# Side-chain swaps in a minibinder against isopentenyl-diphosphate Delta-isomerase

The target is isopentenyl-diphosphate Delta-isomerase from Gammaproteobacteria.

Target sequence: MTPTQRHHVVLVSPEGEPKGTAEKLEAHQQGWLHSAFSLMLYRLNQDGEREFLLQRRADSKYHSGGLWTNTCCSHPKKDEPVAAAAKRRLYEELGIARPLDFAMGPVFIYRAELDNGLVEHEWDQVIACEVNHVEMILNPDEVSDCRWWSEQDIQAALADSPEQFTAWFSQVFAHICAMTPAHAMA

Starting minibinder sequence: HLELIYDFFRGEMRRWLAEEERDAAALASGARMSRRSRRRQRLSLRERERLAQREALRAFRRFLRRLGFSRREIRKLARSGRSILRLYFDPD

All structures and binding outcomes here are computed predictions, and none has been measured.

## Trial 1: L87T

Swapping L87 for threonine in binder helix 4 gives a design that is predicted to bind worse than its parent, the starting sequence. The leucine rests against target K24, H28, Y62 and L118 and makes a backbone hydrogen bond to K24. Threonine keeps that bond and still touches Y62 and L118, but its packing against K24 and H28 is gone. Farther away, the salt bridge from binder R46 to target D141 is also lost.

Threonine is shorter and more polar than leucine, so it probably leaves this site underfilled. The parent keeps L87.

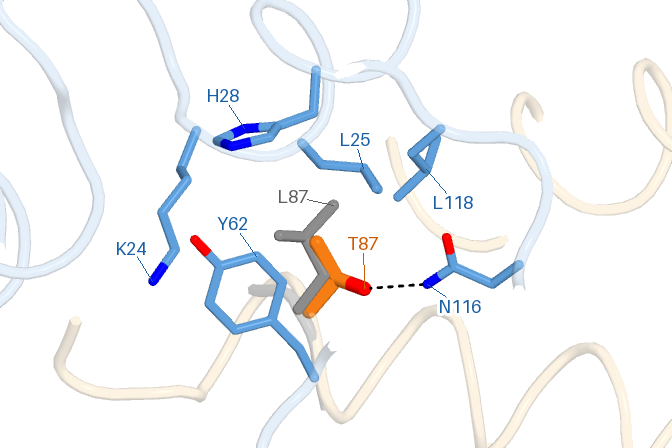
The L87T swap, with the old side chain in gray, the new one in orange, and target K24, L25, H28, Y62, N116 and L118 in blue. Each close-up shows one of several predicted models, with close polar atoms joined by dashes; the text counts only contacts that most of the models share.

## Trial 2: I84Y

I84Y, about a turn earlier on helix 4, underperforms in silico by a wide margin. In the parent, the isoleucine makes a hydrophobic contact with target L25. The tyrosine variant cannot be placed on the target reliably, so there are no new contacts to interpret. A long, rigid ring may be hard to accommodate where a compact aliphatic side chain fits, although the model cannot confirm this. I84 stays.

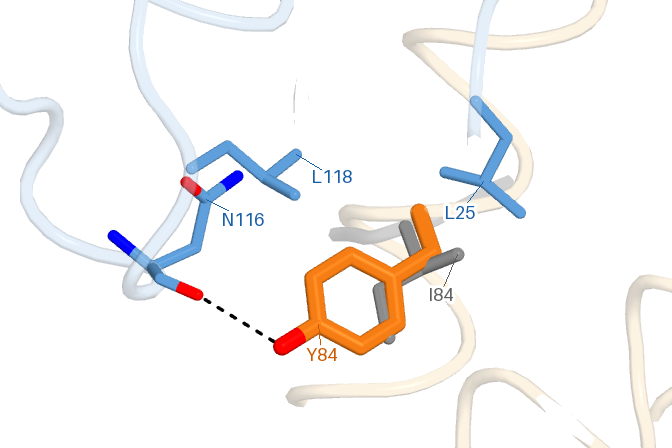
Binder swap I84Y beside target L25, N116 and L118.

## Trial 3: Y6I

With Y6I in helix 1, predicted binding is about the same as the parent's. The tyrosine touches target L25, Q29 and L118 and hydrogen-bonds to the backbone of N116, whereas isoleucine reaches only Q29.

Other binder residues adjust. R10 gives up its hydrogen bond to target Q29 but gains a salt bridge with E23 and contact with E26, while binder L2 shifts from target N116 to G117. These gains may offset the losses, or the tyrosine may contribute less than its broad contact suggests. The swap is not carried forward.

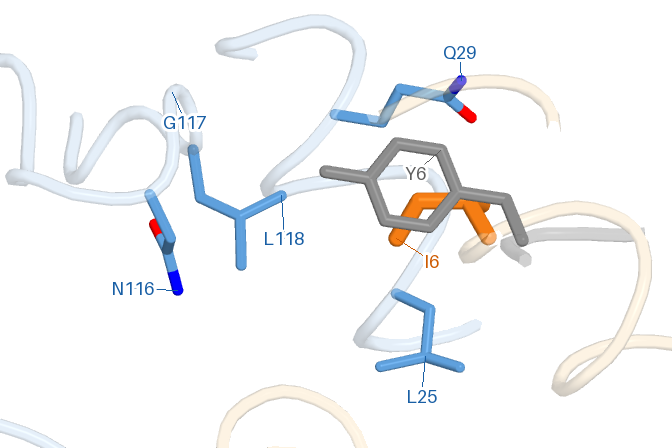
Y6I shown with target L25, Q29, N116, G117 and L118.

## Trial 4: D90S

D90S, in the binder's C-terminal loop, comes out roughly level with the parent in silico. The aspartate forms a salt bridge with target K61, but it also lies near the negatively charged target E142. Serine removes both the attraction and the repulsion, preserves the backbone hydrogen bond to target K24, and settles against Y62.

Binder D92 now pairs with target K61, although it also approaches the like charge of target E93. The charge at position 90 therefore seems dispensable, perhaps because a neighboring acid can take over. The parent is unchanged.

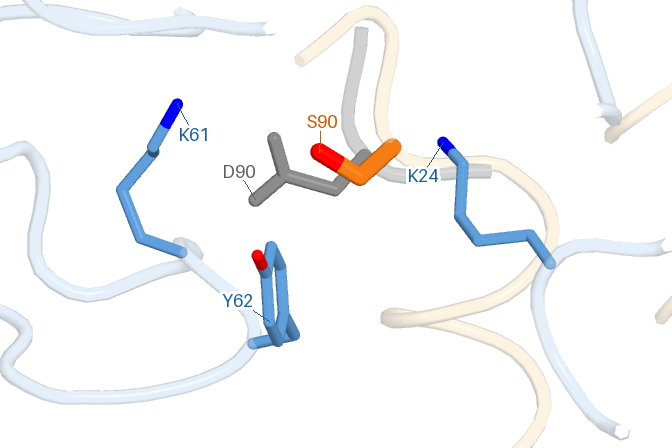
D90S alongside target K24, K61 and Y62.

## Trial 5: S80Y

The helix 4 swap S80Y is predicted to bind worse. Serine hydrogen-bonds to N116, in a target loop, and tyrosine merely leans against the same residue. Binder L2 also loses touch with N116, and binder D92 loses its backbone hydrogen bond to target H75.

Both side chains carry a hydroxyl, but tyrosine holds it much farther from the backbone. The likely lesson is that a polar group needs the proper reach to meet its partner. S80 is retained.

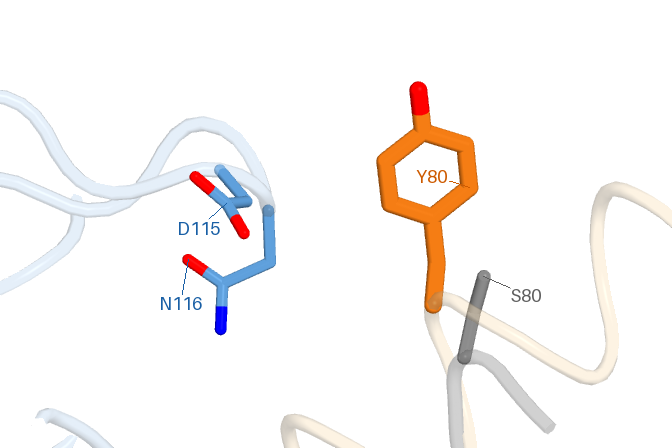
S80Y next to target D115 and N116.

## Trial 6: R10L

Placing leucine at R10 in helix 1 makes the design underperform in silico. The arginine hydrogen-bonds to target Q29, and leucine trades that bond for nonpolar contact with L25. Binder R14 picks up salt bridges with target E23 and E26, while binder Y88 loses contact with E23.

Apart from L25, this stretch of the target offers the binder's helix mostly acidic and polar groups, which plausibly suit a long, basic side chain better than a hydrophobic one. The parent keeps R10.

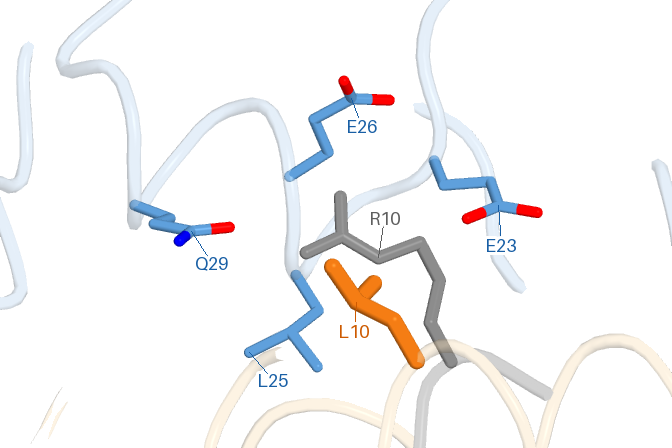
R10L with target E23, L25, E26 and Q29.

## Trial 7: D90Q

Glutamine in place of D90 is predicted to bind worse. The aspartate has its backbone hydrogen bond to target K24 and its salt bridge with K61, but the modelled complex for the variant is too uncertain to say what replaces them.

Loss of charge alone is an unlikely cause, since neutral serine is tolerated here. Glutamine's extra length may instead be awkward where the loop lies close to the target. D90 remains.

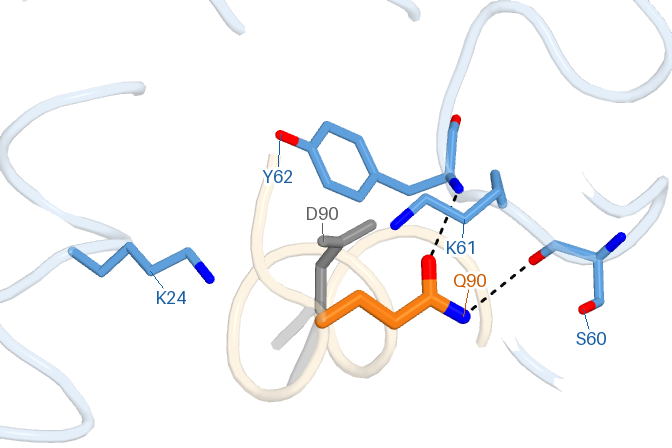
D90Q near target K24, S60, K61 and Y62.

## Trial 8: Y6H

Y6H outperforms the parent in silico. Like tyrosine, histidine touches target Q29 and hydrogen-bonds to the backbone of N116, but it no longer reaches L25 or L118. Elsewhere, binder I84 gains contact with target N116, binder D92 forms a salt bridge with target R89, and binder L87 loses contact with target L118.

Isoleucine at this position also sheds bulk, but it forfeits the hydrogen bond and brings no benefit. Together, the trials suggest that the useful combination is a smaller side chain that can still bond to the target backbone. The Y6H design becomes the parent.

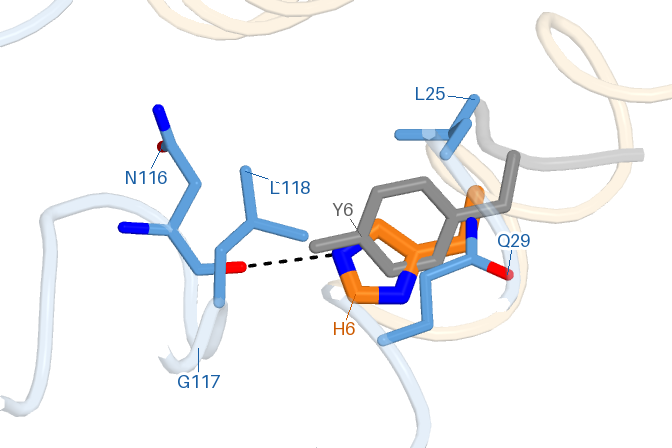
Y6H among target L25, Q29, N116, G117 and L118.

## Trial 9: L87F

Adding L87F yields a design that is predicted to bind better. In the current parent, the leucine contacts target K24, H28 and Y62. Phenylalanine keeps these partners, extends to L25 and L118, and makes a backbone hydrogen bond to K24. Next door, binder R86 leaves target Y62 and hydrogen-bonds to the backbone of S60.

Threonine, leucine and phenylalanine form a consistent series, in which more nonpolar bulk appears to fill this site more completely. An aromatic ring may also suit the neighboring rings of target H28 and Y62. F87 joins H6 in the parent.

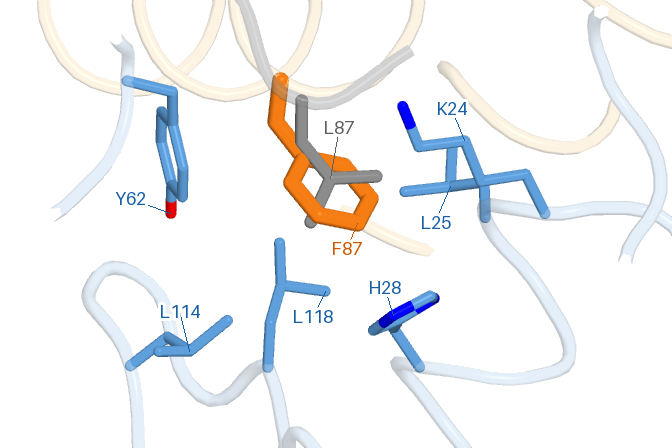
L87F with target K24, L25, H28, Y62, L114 and L118.

## Trial 10: L45F

L45F, in helix 3, makes no appreciable difference to predicted binding. Leucine and phenylalanine both lie against target P3 and R6, so the ring finds no new partner. Meanwhile, binder W16 loses contact with P3, and binder E49 loses its salt bridge with R6. The same chemical change that helps at position 87 seems to have no extra space to fill here, and L45 stays.

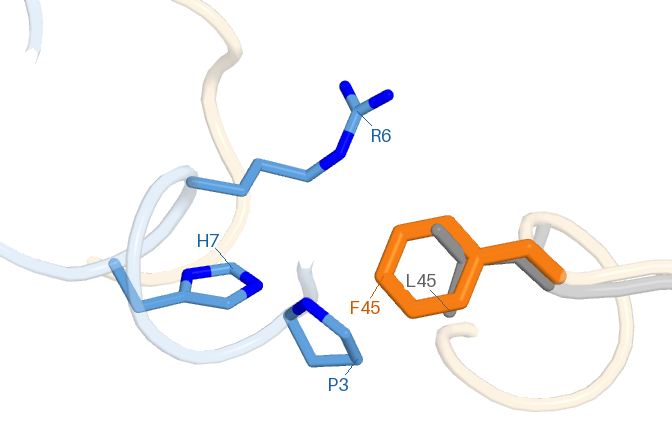
L45F beside target P3, R6 and H7.

## Trial 11: L17F

The helix 1 swap L17F underperforms in silico. Leucine sits against P3 and H7 in the target's N-terminal helix, and phenylalanine touches both while adding T4. Nothing is lost elsewhere, so the contacts do not explain the result. One possibility is that the ring fits only with some strain. The swap is dropped.

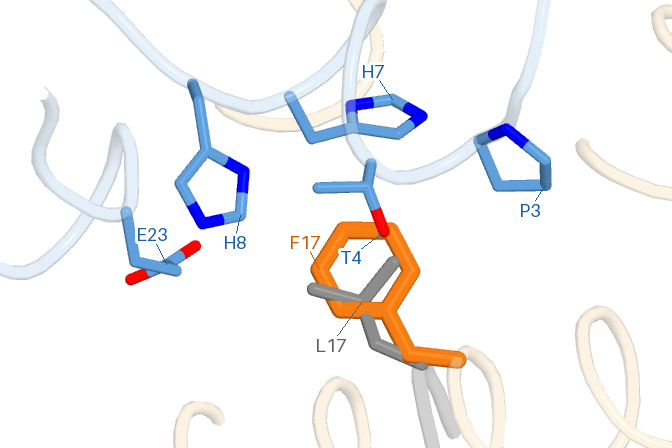
L17F shown with target P3, T4, H7, H8 and E23.

## Trial 12: L17K

With lysine replacing L17, the design is predicted to bind worse. The leucine's contacts with target P3 and H7 disappear, and lysine touches only T4. A flexible, charged side chain is probably a poor match for the proline and histidine rings. Taken with L17F, this points to a preference for a modestly sized aliphatic residue, and the parent keeps its leucine.

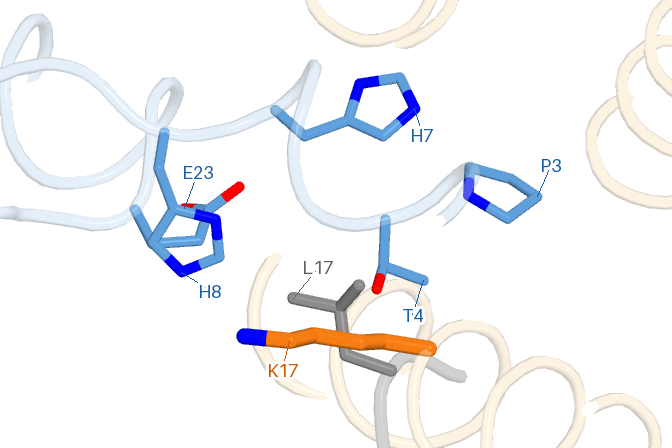
L17K shown with target P3, T4, H7, H8 and E23.

## Trial 13: W16Y

W16Y, at the adjacent position in helix 1, outperforms the parent in silico. Tryptophan spans target P3 and H7, while tyrosine contacts H7 alone. Binder E20 gains a salt bridge with target R6 as binder E49 loses its own. Binder E21 also comes against target P3 and hydrogen-bonds to the backbone of T4.

Since tyrosine itself touches less of the target, the benefit may be indirect, with the smaller ring letting nearby residues settle against the target's N-terminal helix. Y16 is carried forward with H6 and F87.

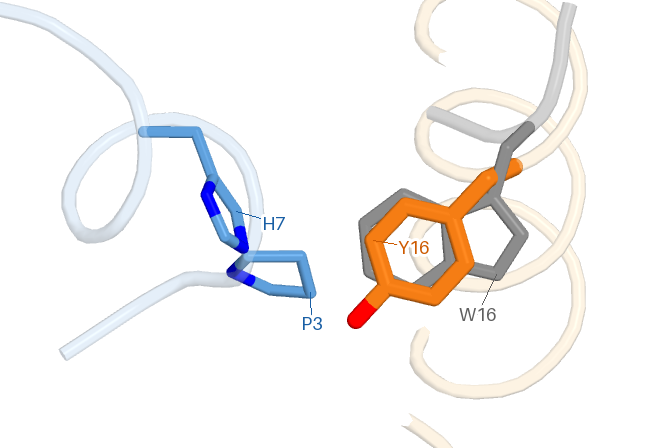
W16Y next to target P3 and H7.

## Trial 14: R10K+L17V+R86K

The combination R10K+L17V+R86K is predicted to bind better than the parent. By this stage, binder R10 lies along target L25, E26 and Q29 and forms a salt bridge with E26. Lysine preserves the bridge and the packing against L25 and E26, and it meets Q29 through a hydrogen bond.

At binder position 17, valine keeps leucine's contacts with target P3 and H7 and adds T4. In helix 4, K86 retains arginine's hydrogen bond to the backbone of target S60 and also nestles against S60 and Y62. Elsewhere, binder F87 reaches target L114, and binder Y88 loses its backbone hydrogen bond to target H7.

Each swap keeps the residue's chemical character while trimming its size, which may allow a closer fit. None is tested alone, so none can be given the credit. All three enter the parent.

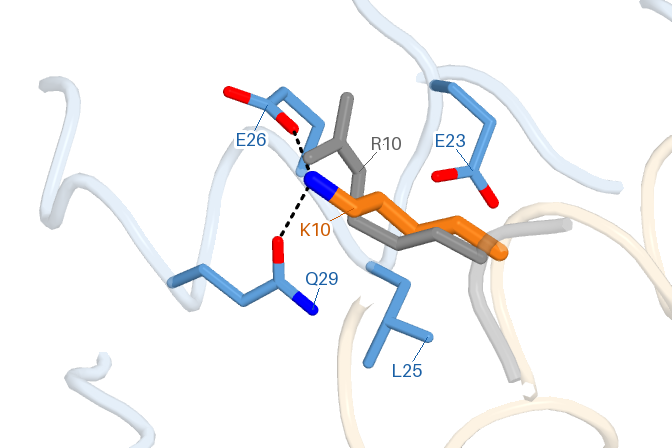
R10K with target E23, L25, E26 and Q29.

## Trial 15: I84Y

On the updated parent, I84Y is predicted to bind far worse. Isoleucine contacts target L25 and N116, and tyrosine keeps both and adds L118. The losses are scattered across the interface: binder K10 no longer packs against target E26, binder V17 parts from target P3, and binder D92 loses a salt bridge with target R57.

This pattern suggests that the ring nudges the whole binder out of position. A large penalty on two different parents supports the idea that space here is limited, and I84 is kept.

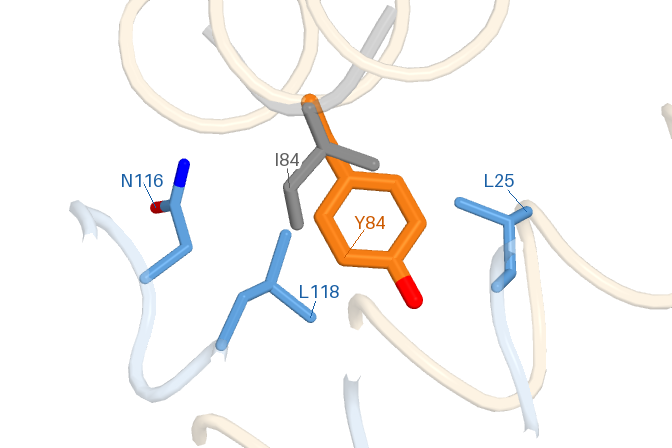
I84Y among target L25, N116 and L118.

## The resulting design

The best design is the one from trial 14, carrying Y6H+R10K+W16Y+L17V+R86K+L87F. It is predicted to bind far better than the starting sequence, and its interface is modelled with confidence.

Final sequence: HLELIHDFFKGEMRRYVAEEERDAAALASGARMSRRSRRRQRLSLRERERLAQREALRAFRRFLRRLGFSRREIRKLARSGRSILKFYFDPD

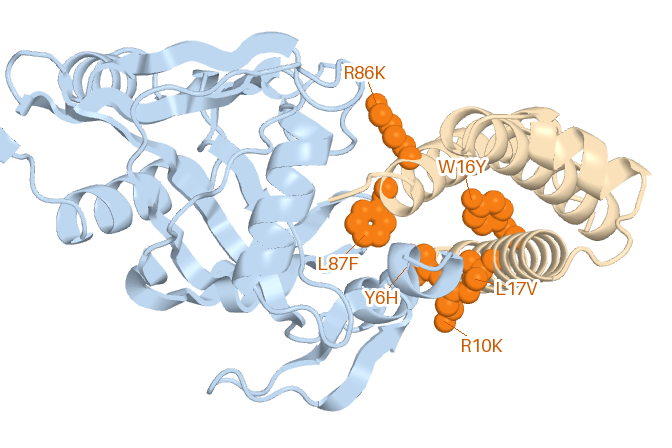
The whole final complex, with the target in pale blue, the binder in pale orange and the side chains that differ from the start as orange spheres.

## What the predictions favor for this target

The predictions favor a hydrophobic center on binder helix 4. Position 87 does best with phenylalanine, which sits among target K24, L25, H28, Y62, L114 and L118, while position 84 prefers compact isoleucine against target L25. Beside this center, modestly sized hydrogen-bonding residues, binder H6 and S80, suit target N116. A basic residue at binder position 10 complements target E26 and Q29.

Against the target's N-terminal helix, the models prefer tyrosine to tryptophan at binder position 16 and a small or medium aliphatic residue at 17, with binder E20 and E21 supplying polar contacts. The binder's acidic tail meets target R57, K61 and R89, although position 90 also tolerates serine.

The choices to avoid are tyrosine at 80 and especially at 84, threonine at 87, leucine at 10, phenylalanine or lysine at 17, and glutamine at 90. Among the swaps tried, added bulk improves predicted binding only at position 87.